Side-chain preferences of an antibody Fv modeled against RlpA

An arginine projecting from a loop, with a long stem and a charged tip able to donate several hydrogen bonds, was the most distinctive residue of the site examined on the bacterial endolytic peptidoglycan transglycosylase RlpA. All structures and outcomes described here came from computed models of the interface, and none was measured.

Target sequence: MTFPLRWLWWLPVVLLVQSCSSDPVPPVAPAAPNVTVQGMASYYGARHHGRKTASGERFNKDALTAAHRTLPFGTRVRVTNLNNRKSVIVRINDRGPYARGRIIDLSEQAARELNMIRQGVARVELERLE

Starting Fv: VH: EVQLQESGPSLVKPSQTLSLTCSVTGDSVTSRLWSWIRKFPGNKLEYMGYINRHGDTYYHPSLKSRISITRDTSKNQYYLQLNSVTTEDTATYYCASNLPDVWGAGTTVTVSS VL: DIVLTQSPATLSVTPGDSVSLSCRASQSVGNNLHWYQQKSHESPRLLIKYASTLESGIPSRFSGSGSGTDFTLSINSVETEDFGMYFCQQDNNDSVTFGGGTKLEIK

Backbone model:
């Protein structure tokens, strides 16, 4: 009789549900030894004060912050002005710059600590701290 | 290569407004900090002020009541306006970029009746 | 304002002499001090930036030293093309001032 064949139809397909990995979040790797990037820095104009940044934080021209294309928000970066060897530590809270050759836009206060206000731009070295 | 050329009157009467133009070639007027600097008879230099790449200005405190620095991006020029001049404003006026690292040729302005 | 005092006001020398020009600031400017040369009928030319960094294209007989309040421009073996005015300039923050100048002249 024909019913046994319909019954074989119901063999469960084992769903290999590849769940999203439950792997533990990798521990933060130890800081890579002294990876640095060189390029041009500029700084924000004073009229940007109080405008929303890409992180949602409002830009404060007096805080030690910066814009970077790709570094995670909250990343701390040492910026060294290669003309005068001054340095400052900034926190990334914004995106950009997108002009060719520019790798960071600094707050006004960070640019003052680097003494680059009058130059307008400076060749800098970036060292990611964390 | 950046080049700067001052232009304007060589003679201005007291109480009038001195207006000078700096023509910029080799770079955009929005890509640097641009200054006005003057040299008095007797070789004394005075930094008058700047306009930066964002359009923010700074003026020497002794001049701030009568000085204005502006720019025109379509002409690639920036300007000095100095109101209420006296004979003590007689000087050679320079436009300059950044530090300064580049100076214009200078233009001599005499304030005299 | 930060006052820059240059000395001597005039320095008369023979080509081949080595000389030092002084610039003193009324308060510390760190290394934010720059040196300019101005020859007769020319615009100023940047020689030294940030107290001691030689500008590109400037002869190596020029050197700068100092920090804070006391700065020196040195010319090792003066050449005939070096005669003219020398100015120091500070740009600590927005305050920009020039020294009174030193005239370097042939003896």
């Amino acid at each position: 009789m024909t019913f046994p064949l319909r019954w074989l139809w119901w063999l469960p397909v084992v769903l290999l549900v590849q769940s999203c990995s439950s792997d533990p979040v990798p521990p933060v790797a130890p800081a890579a030894p002294n990876v640095t990037v060189q390029g041009m820095a500029s700084y924000y104009g004073a009229r940007h004060h109080g405008r929303k940044t890409a992180s949602g934080e409002r830009f404060n021209k007096d805080a030690l912050t910066a814009a970077h294309r790709t570094l995670p928000f909250g990343t701390r970066v040492r910026v060294t002005n290669l003309n005068n060897r001054k340095s400052v530590i900034v926190r990334i809270n914004d995106r950009g710059p997108y002009a060719r050759g520019r790798i960071i836009d600094l707050s006004e206060q960070a640019a003052r600590e680097l003494n680059m206000i009058r130059q307008g731009v400076a060749r800098v070295e970036l060292e990611r701290l964390e | 290569e950046v080049q700067l050329q001052e232009s304007g009157p060589s003679l201005v009467k007291p109480s009038q407004t001195l207006s000078l133009t700096c023509s910029v070639t080799g770079d955009s007027v929005t890509s640097r900090l641009w200054s006005w600097i003057r040299k008095f008879p007797g070789n004394k230099l005075e930094y008058m002020g700047y306009i930066n790449r964002h359009g923010d200005t700074y003026y020497h405190p002794s001049l701030k009541s009568r000085i204005s620095i502006t720019r025109d991006t379509s002409k690639n020029q920036y300007y000095l306006q100095l109101n209420s001049v006296t004979t003590e404003d007689t000087a050679t006026y320079y436009c300059a970029s950044n530090l300064p690292d580049v100076w214009g040729a200078g233009t001599t302005v005499t304030v005299s009746s | 304002d930060i006052v820059l005092t240059q000395s001597p006001a005039t320095l008369s020398v023979t080509p081949g002499d080595s000389v030092s020009l002084s610039c003193r600031a009324s308060q510390s400017v760190g290394n934010n001090l720059h040196w300019y040369q101005q020859k007769s009928h020319e615009s100023p030319r940047l020689l030294i930036k940030y107290a001691s960094t030689l500008e590109s294209g400037i002869p190596s007989r020029f050197s700068g030293s100092g920090s804070g309040t006391d700065f020196t421009l040195s010319i090792n073996s003066v050449e005939t093309e070096d005669f003219g005015m020398y100015f120091c300039q500070q740009d600590n923050n927005d305050s920009v001032t020039f020294g009174g100048g030193t005239k370097l002249e042939i003896k």

Numbering ran sequentially along each chain. Binder residues are marked VH or VL, and unmarked residues belong to the target. At the outset, that arginine, Arg118, lay against VH Leu33 and VL Val96 and formed a salt bridge with VL Asp91. Each design was compared with its parent, the best design up to that point.

(1) When aspartate was introduced in place of VL Asn92, in CDR-L3, predicted binding improved. The asparagine had made no consistent contact, whereas the aspartate formed a salt bridge with Lys86, and VH Leu33 and VH Tyr50 came to rest against Ile117. A negative charge within reach of the lysine probably accounted for the gain. This design became the parent.

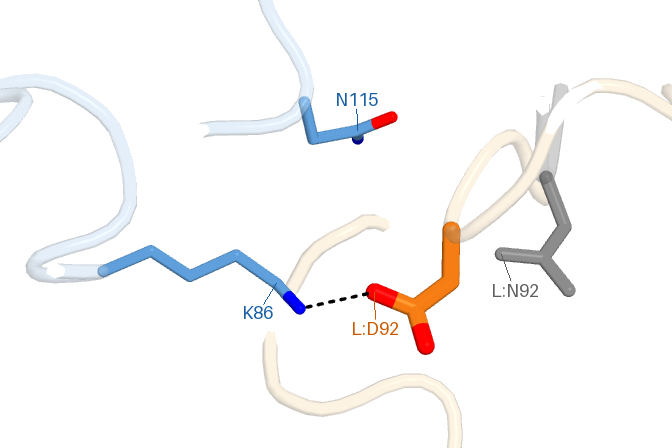
Aspartate in place of VL Asn92 beside Lys86 and Asn115, with the old side chain gray, the new one orange and target residues blue. Throughout, dashed lines are the polar contacts of just the one model drawn; the description keeps to bonds found in a majority of the models.

(2) Proline in place of VL Asp92 was predicted to bind far more weakly than the parent. The aspartate had paired with Lys86, and without it the Fv could not be placed reliably. Since uncharged asparagine had been tolerated here, proline's constraint on the loop backbone may have mattered beyond the lost charge. The parent was retained.

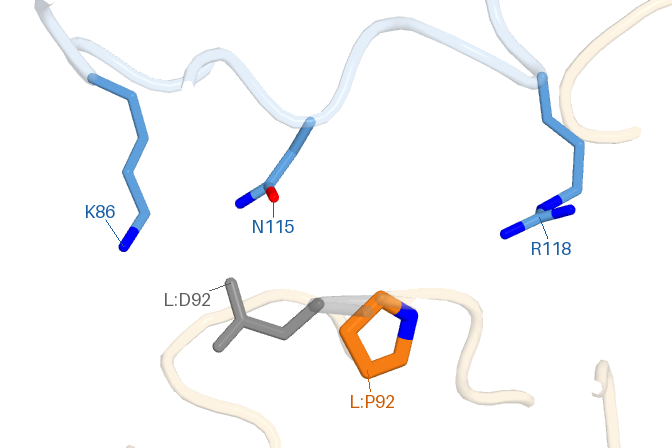
Proline in place of VL Asp92, with Lys86, Asn115 and Arg118.

(3) With asparagine in place of VH Arg53, proline in place of VH Asp56, phenylalanine in place of VH Leu99 and serine in place of VL Tyr50, the modeled complex was much weaker. In the parent, VH Arg53 and VH Asp56 had hydrogen-bonded to the backbone of Gly120 and Ala46, respectively, and VL Tyr50 had lain against Asn83 and Asn84. No dependable binding mode emerged, no single replacement could be blamed, and the design was dropped.

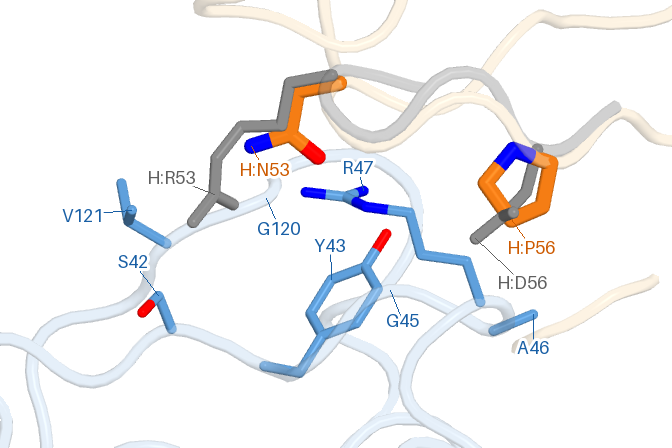
Asparagine in place of VH Arg53 and proline in place of VH Asp56, overlaid on the parent's pose near Tyr43, Ala46 and Gly120.

(4) Histidine in place of VL Tyr50, in CDR-L2, brought a large loss of predicted affinity. The tyrosine had covered Asn83 and Asn84 and hydrogen-bonded to Gln119. The smaller ring probably could not span both parts of the site, although the new model was too uncertain to show this. Tyrosine was kept.

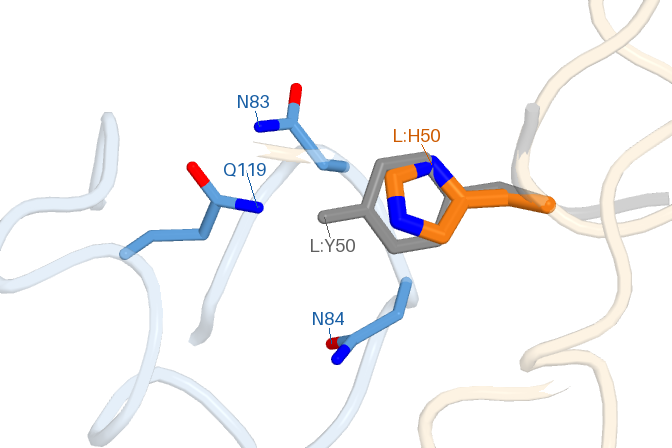
Histidine in place of VL Tyr50, with Asn83, Asn84 and Gln119.

(5) Histidine in place of VH Leu99, valine in place of VL Asp91, serine in place of VL Asp94 and alanine in place of VL Val96 together greatly weakened computed binding. The aspartates had formed salt bridges with Arg118 and Arg112, respectively, and VL Val96 had touched Arg118. Removing charge and packing around these arginines plausibly explained the absence of a settled pose. The parent stood.

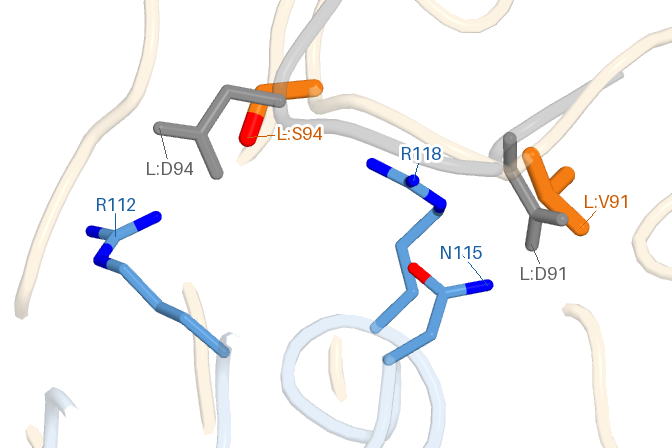
Valine in place of VL Asp91 and serine in place of VL Asp94, overlaid on the parent's pose with Arg112, Asn115 and Arg118.

(6) When glycine was introduced in place of VH Asp56, threonine in place of VH Asn98, tyrosine in place of VL Asp91 and alanine in place of VL Asp94, predicted binding fell sharply. The acidic partners of Arg118 and Arg112 were again removed, along with the side chain that had bonded to Ala46. The docking was unreliable and the individual effects inseparable, and none of the replacements was kept.

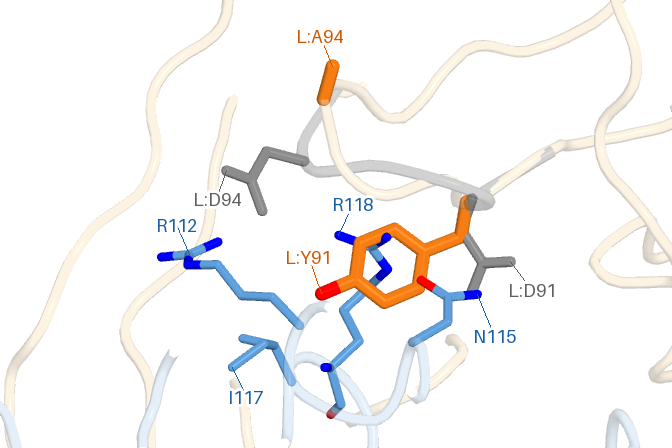
Tyrosine in place of VL Asp91 and alanine in place of VL Asp94, overlaid on the parent's pose with Arg112, Asn115, Ile117 and Arg118.

(7) Isoleucine in place of VH Asn52, in CDR-H2, was predicted to bind much less well. The asparagine had hydrogen-bonded to Tyr43, which a branched hydrocarbon side chain cannot do. That loss, or crowding within the loop, may explain why no convincing complex was obtained. The parent was unchanged.

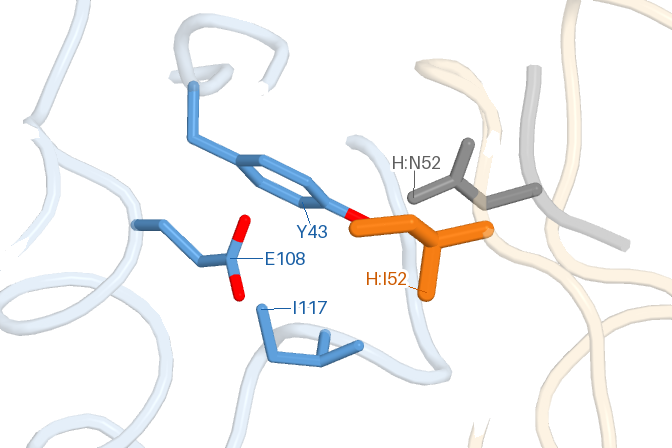
Isoleucine in place of VH Asn52, with Tyr43, Glu108 and Ile117.

(8) With isoleucine in place of VH Leu99, in CDR-H3, the modeled complex was tighter. Leucine had only grazed Arg118, and isoleucine grazed both Arg118 and Gln119. Such marginal contacts did not explain the gain. This design became the parent.

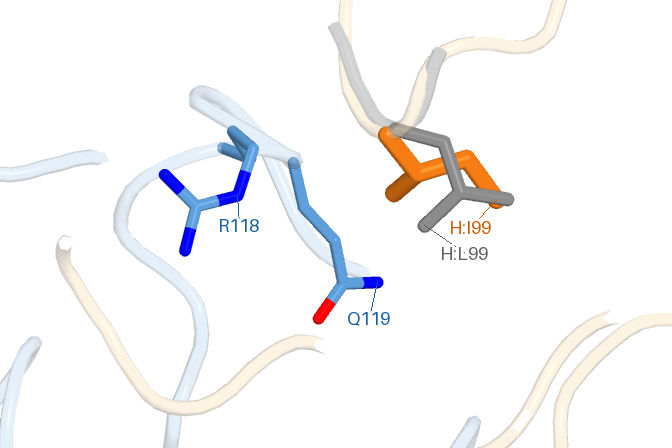
Isoleucine in place of VH Leu99, with Arg118 and Gln119.

(9) Phenylalanine in place of VH His54, in CDR-H2, gave a large drop in predicted affinity. Histidine had hydrogen-bonded to the Tyr43 backbone and lain against Tyr44 and Gly45. Phenylalanine, which lacks ring nitrogens, found no lasting contact, and VH Tyr50 parted from Ile117. In this parent, the hydrogen bond may have helped hold the loop against the target. The design was set aside.

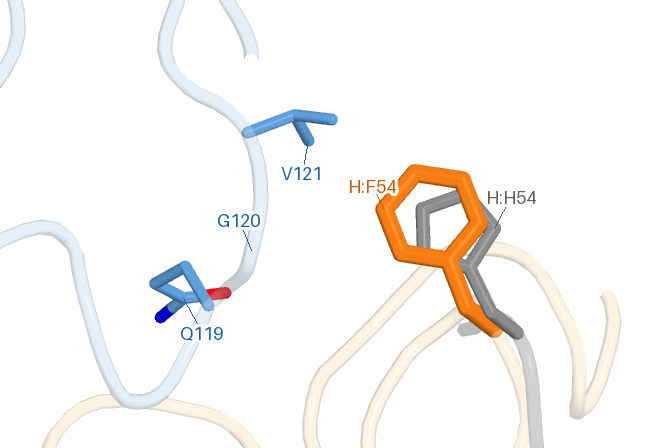
Phenylalanine in place of VH His54, with the parent overlaid on the new pose near Gln119, Gly120 and Val121.

(10) Phenylalanine in place of VL Tyr50, serine in place of VL Asp91, threonine in place of VL Asn93 and alanine in place of VL Ser95 jointly weakened computed binding by a wide margin. The design lacked the hydroxyl that had bonded to Gln119, the charge that had paired with Arg118 and the amide that had reached the Arg112 backbone. Any of these losses could have left its position on the target unresolved, and the parent was retained.

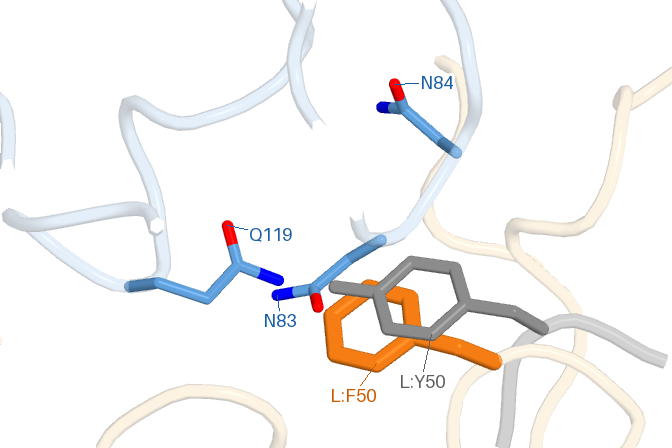
Phenylalanine in place of VL Tyr50, with Asn83, Asn84 and Gln119.

(11) When glutamine was introduced in place of VH Tyr50, in CDR-H2, predicted binding was greatly weakened. The tyrosine had rested on Ile117, whereas glutamine lay against Arg118 and hydrogen-bonded to it. The Fv shifted, gaining contacts with Gln119 and Gly120, but VH Leu33 left Ile117 and VH His54 lost its bond to Tyr43. The new contacts apparently did not compensate, and tyrosine was kept.

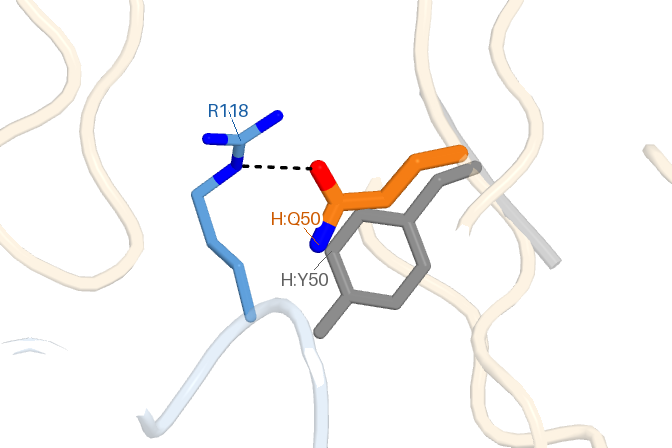
Glutamine in place of VH Tyr50, with the parent overlaid on the new pose beside Arg118.

(12) A design with glutamine in place of VL Asn31, serine in place of VL Asn32, tryptophan in place of VL Asp92 and histidine in place of VL Asp94 was predicted to bind far more weakly. The asparagines had engaged Asn84 and, through VL Asn32, Asn115. VL Asp94 had paired with Arg112, while VL Asp92 by now only brushed Asn115. Lost polar contacts or added bulk could have prevented a well-defined complex, and the design was discarded.

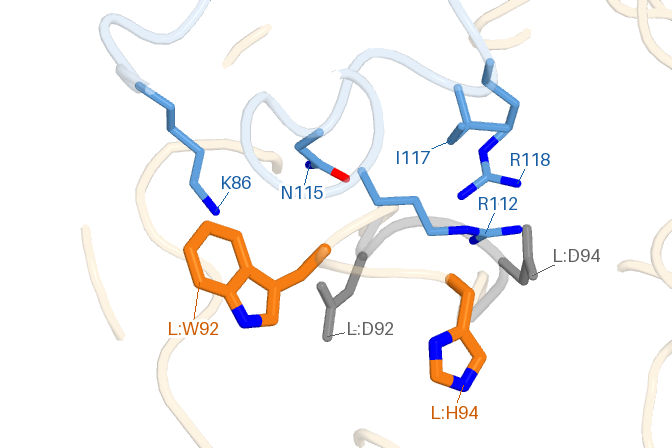
Histidine in place of VL Asp94 and tryptophan in place of VL Asp92, overlaid on the parent's pose near Lys86, Arg112 and Asn115.

(13) With glycine in place of VL Asp94, in CDR-L3, the modeled complex was much weaker. The salt bridge with Arg112 gave way to a glancing contact with Asn115. Hydrogen bonds appeared and disappeared elsewhere, and VH Leu33 left Ile117. This single replacement suggested that the acid mattered in itself, although glycine may also have loosened the loop. The parent stood.

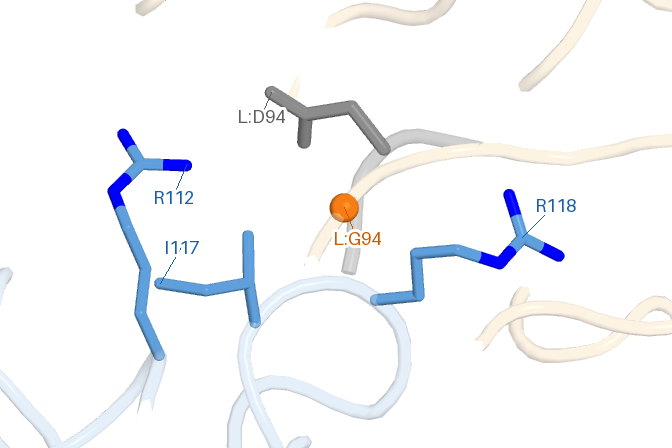
Glycine in place of VL Asp94, with Arg112, Ile117 and Arg118.

(14) Phenylalanine in place of VH His54, leucine in place of VH Ile99, serine in place of VL Asn31 and aspartate in place of VL Asn32 produced a large gain in predicted affinity. VL Asp32 kept the hydrogen bonds to Asn84 and Asn115 and added a salt bridge with Lys86, while VL Ser31 bonded to the Asn84 backbone. VH Phe54 now lay along Tyr43, Tyr44 and Gly45, and both VH Ser35 and the backbone of the restored VH Leu99 bonded to Arg118. Phenylalanine alone had been unfavorable and isoleucine had earlier outperformed leucine, so the gain probably depended on the CDR-L1 replacements or on the combination. All four were carried forward.

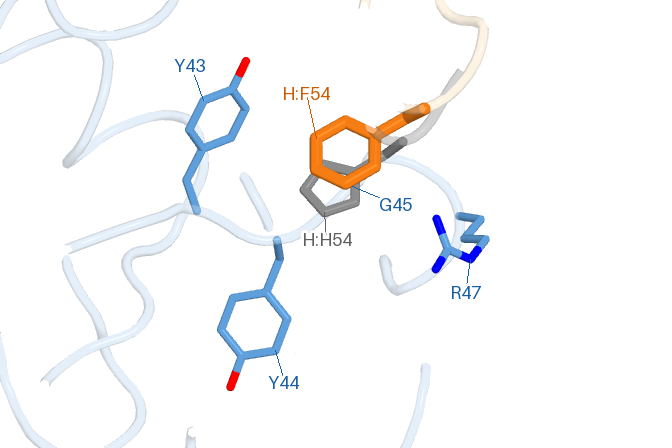
Phenylalanine in place of VH His54, with Tyr43, Tyr44, Gly45 and Arg47.

(15) Serine in place of VL Asn93, in CDR-L3, greatly weakened computed binding. Asparagine had hydrogen-bonded to the Arg112 backbone and fitted against Arg112, Asn115 and Ile117. Serine, probably too short to fill that space, made only a backbone hydrogen bond to Arg118. Although VL Asp91 regained its salt bridge with Arg118, VH Ser35 and VH Tyr47 lost their hold on that arginine. The parent was retained.

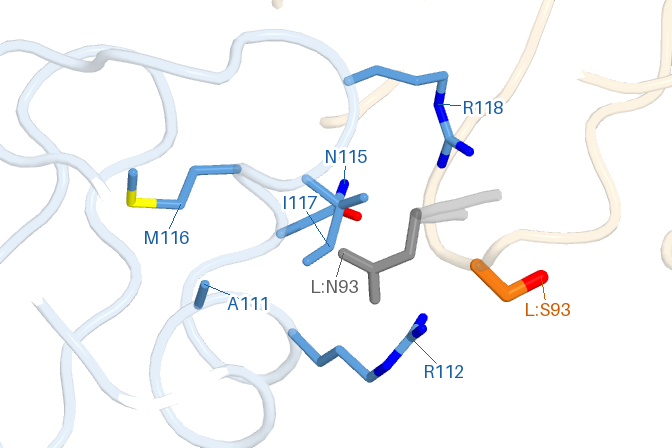
Serine in place of VL Asn93, with Arg112, Asn115, Ile117 and Arg118.

Design 14 was the best overall and was predicted to bind far better than the starting Fv, from which it differed by VH Phe54, VL Ser31, VL Asp32 and VL Asp92.

Final Fv: VH: EVQLQESGPSLVKPSQTLSLTCSVTGDSVTSRLWSWIRKFPGNKLEYMGYINRFGDTYYHPSLKSRISITRDTSKNQYYLQLNSVTTEDTATYYCASNLPDVWGAGTTVTVSS VL: DIVLTQSPATLSVTPGDSVSLSCRASQSVGSDLHWYQQKSHESPRLLIKYASTLESGIPSRFSGSGSGTDFTLSINSVETEDFGMYFCQQDDNDSVTFGGGTKLEIK

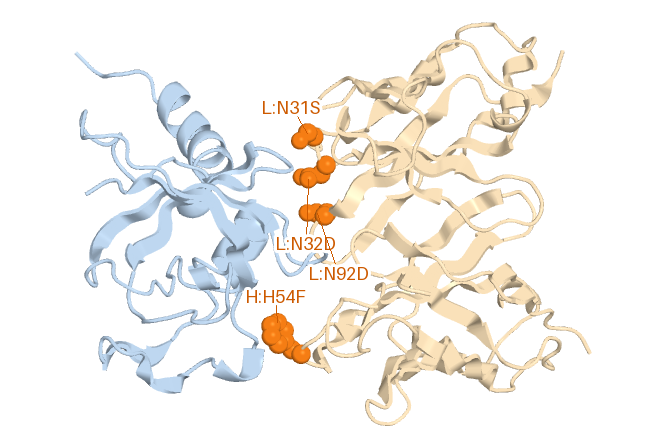
The final complex, with the target pale blue, the binder pale orange and side chains differing from the start as orange spheres.

The predictions favored enclosing Arg118 between both chains, with packing from VH Leu33, VH Tyr47, VL Asp91 and VL Val96, and hydrogen bonds from VH Ser35, VH Tyr47 and the CDR-H3 backbone. They also favored acids facing the other basic residues: VL Asp94 for Arg112, and VL Asp92 or, in the final model, VL Asp32 for Lys86. Asparagine suited VL 93 and VH 52, and tyrosine suited position 50 of both chains. VH Phe54 covered Tyr43 to Gly45, but was favorable only alongside other replacements. The models argued against proline at VL 92, shortening VL Asn93, exchanging either Tyr50 for a smaller polar residue, placing isoleucine at VH 52 and stripping the acidic side chains from CDR-L3.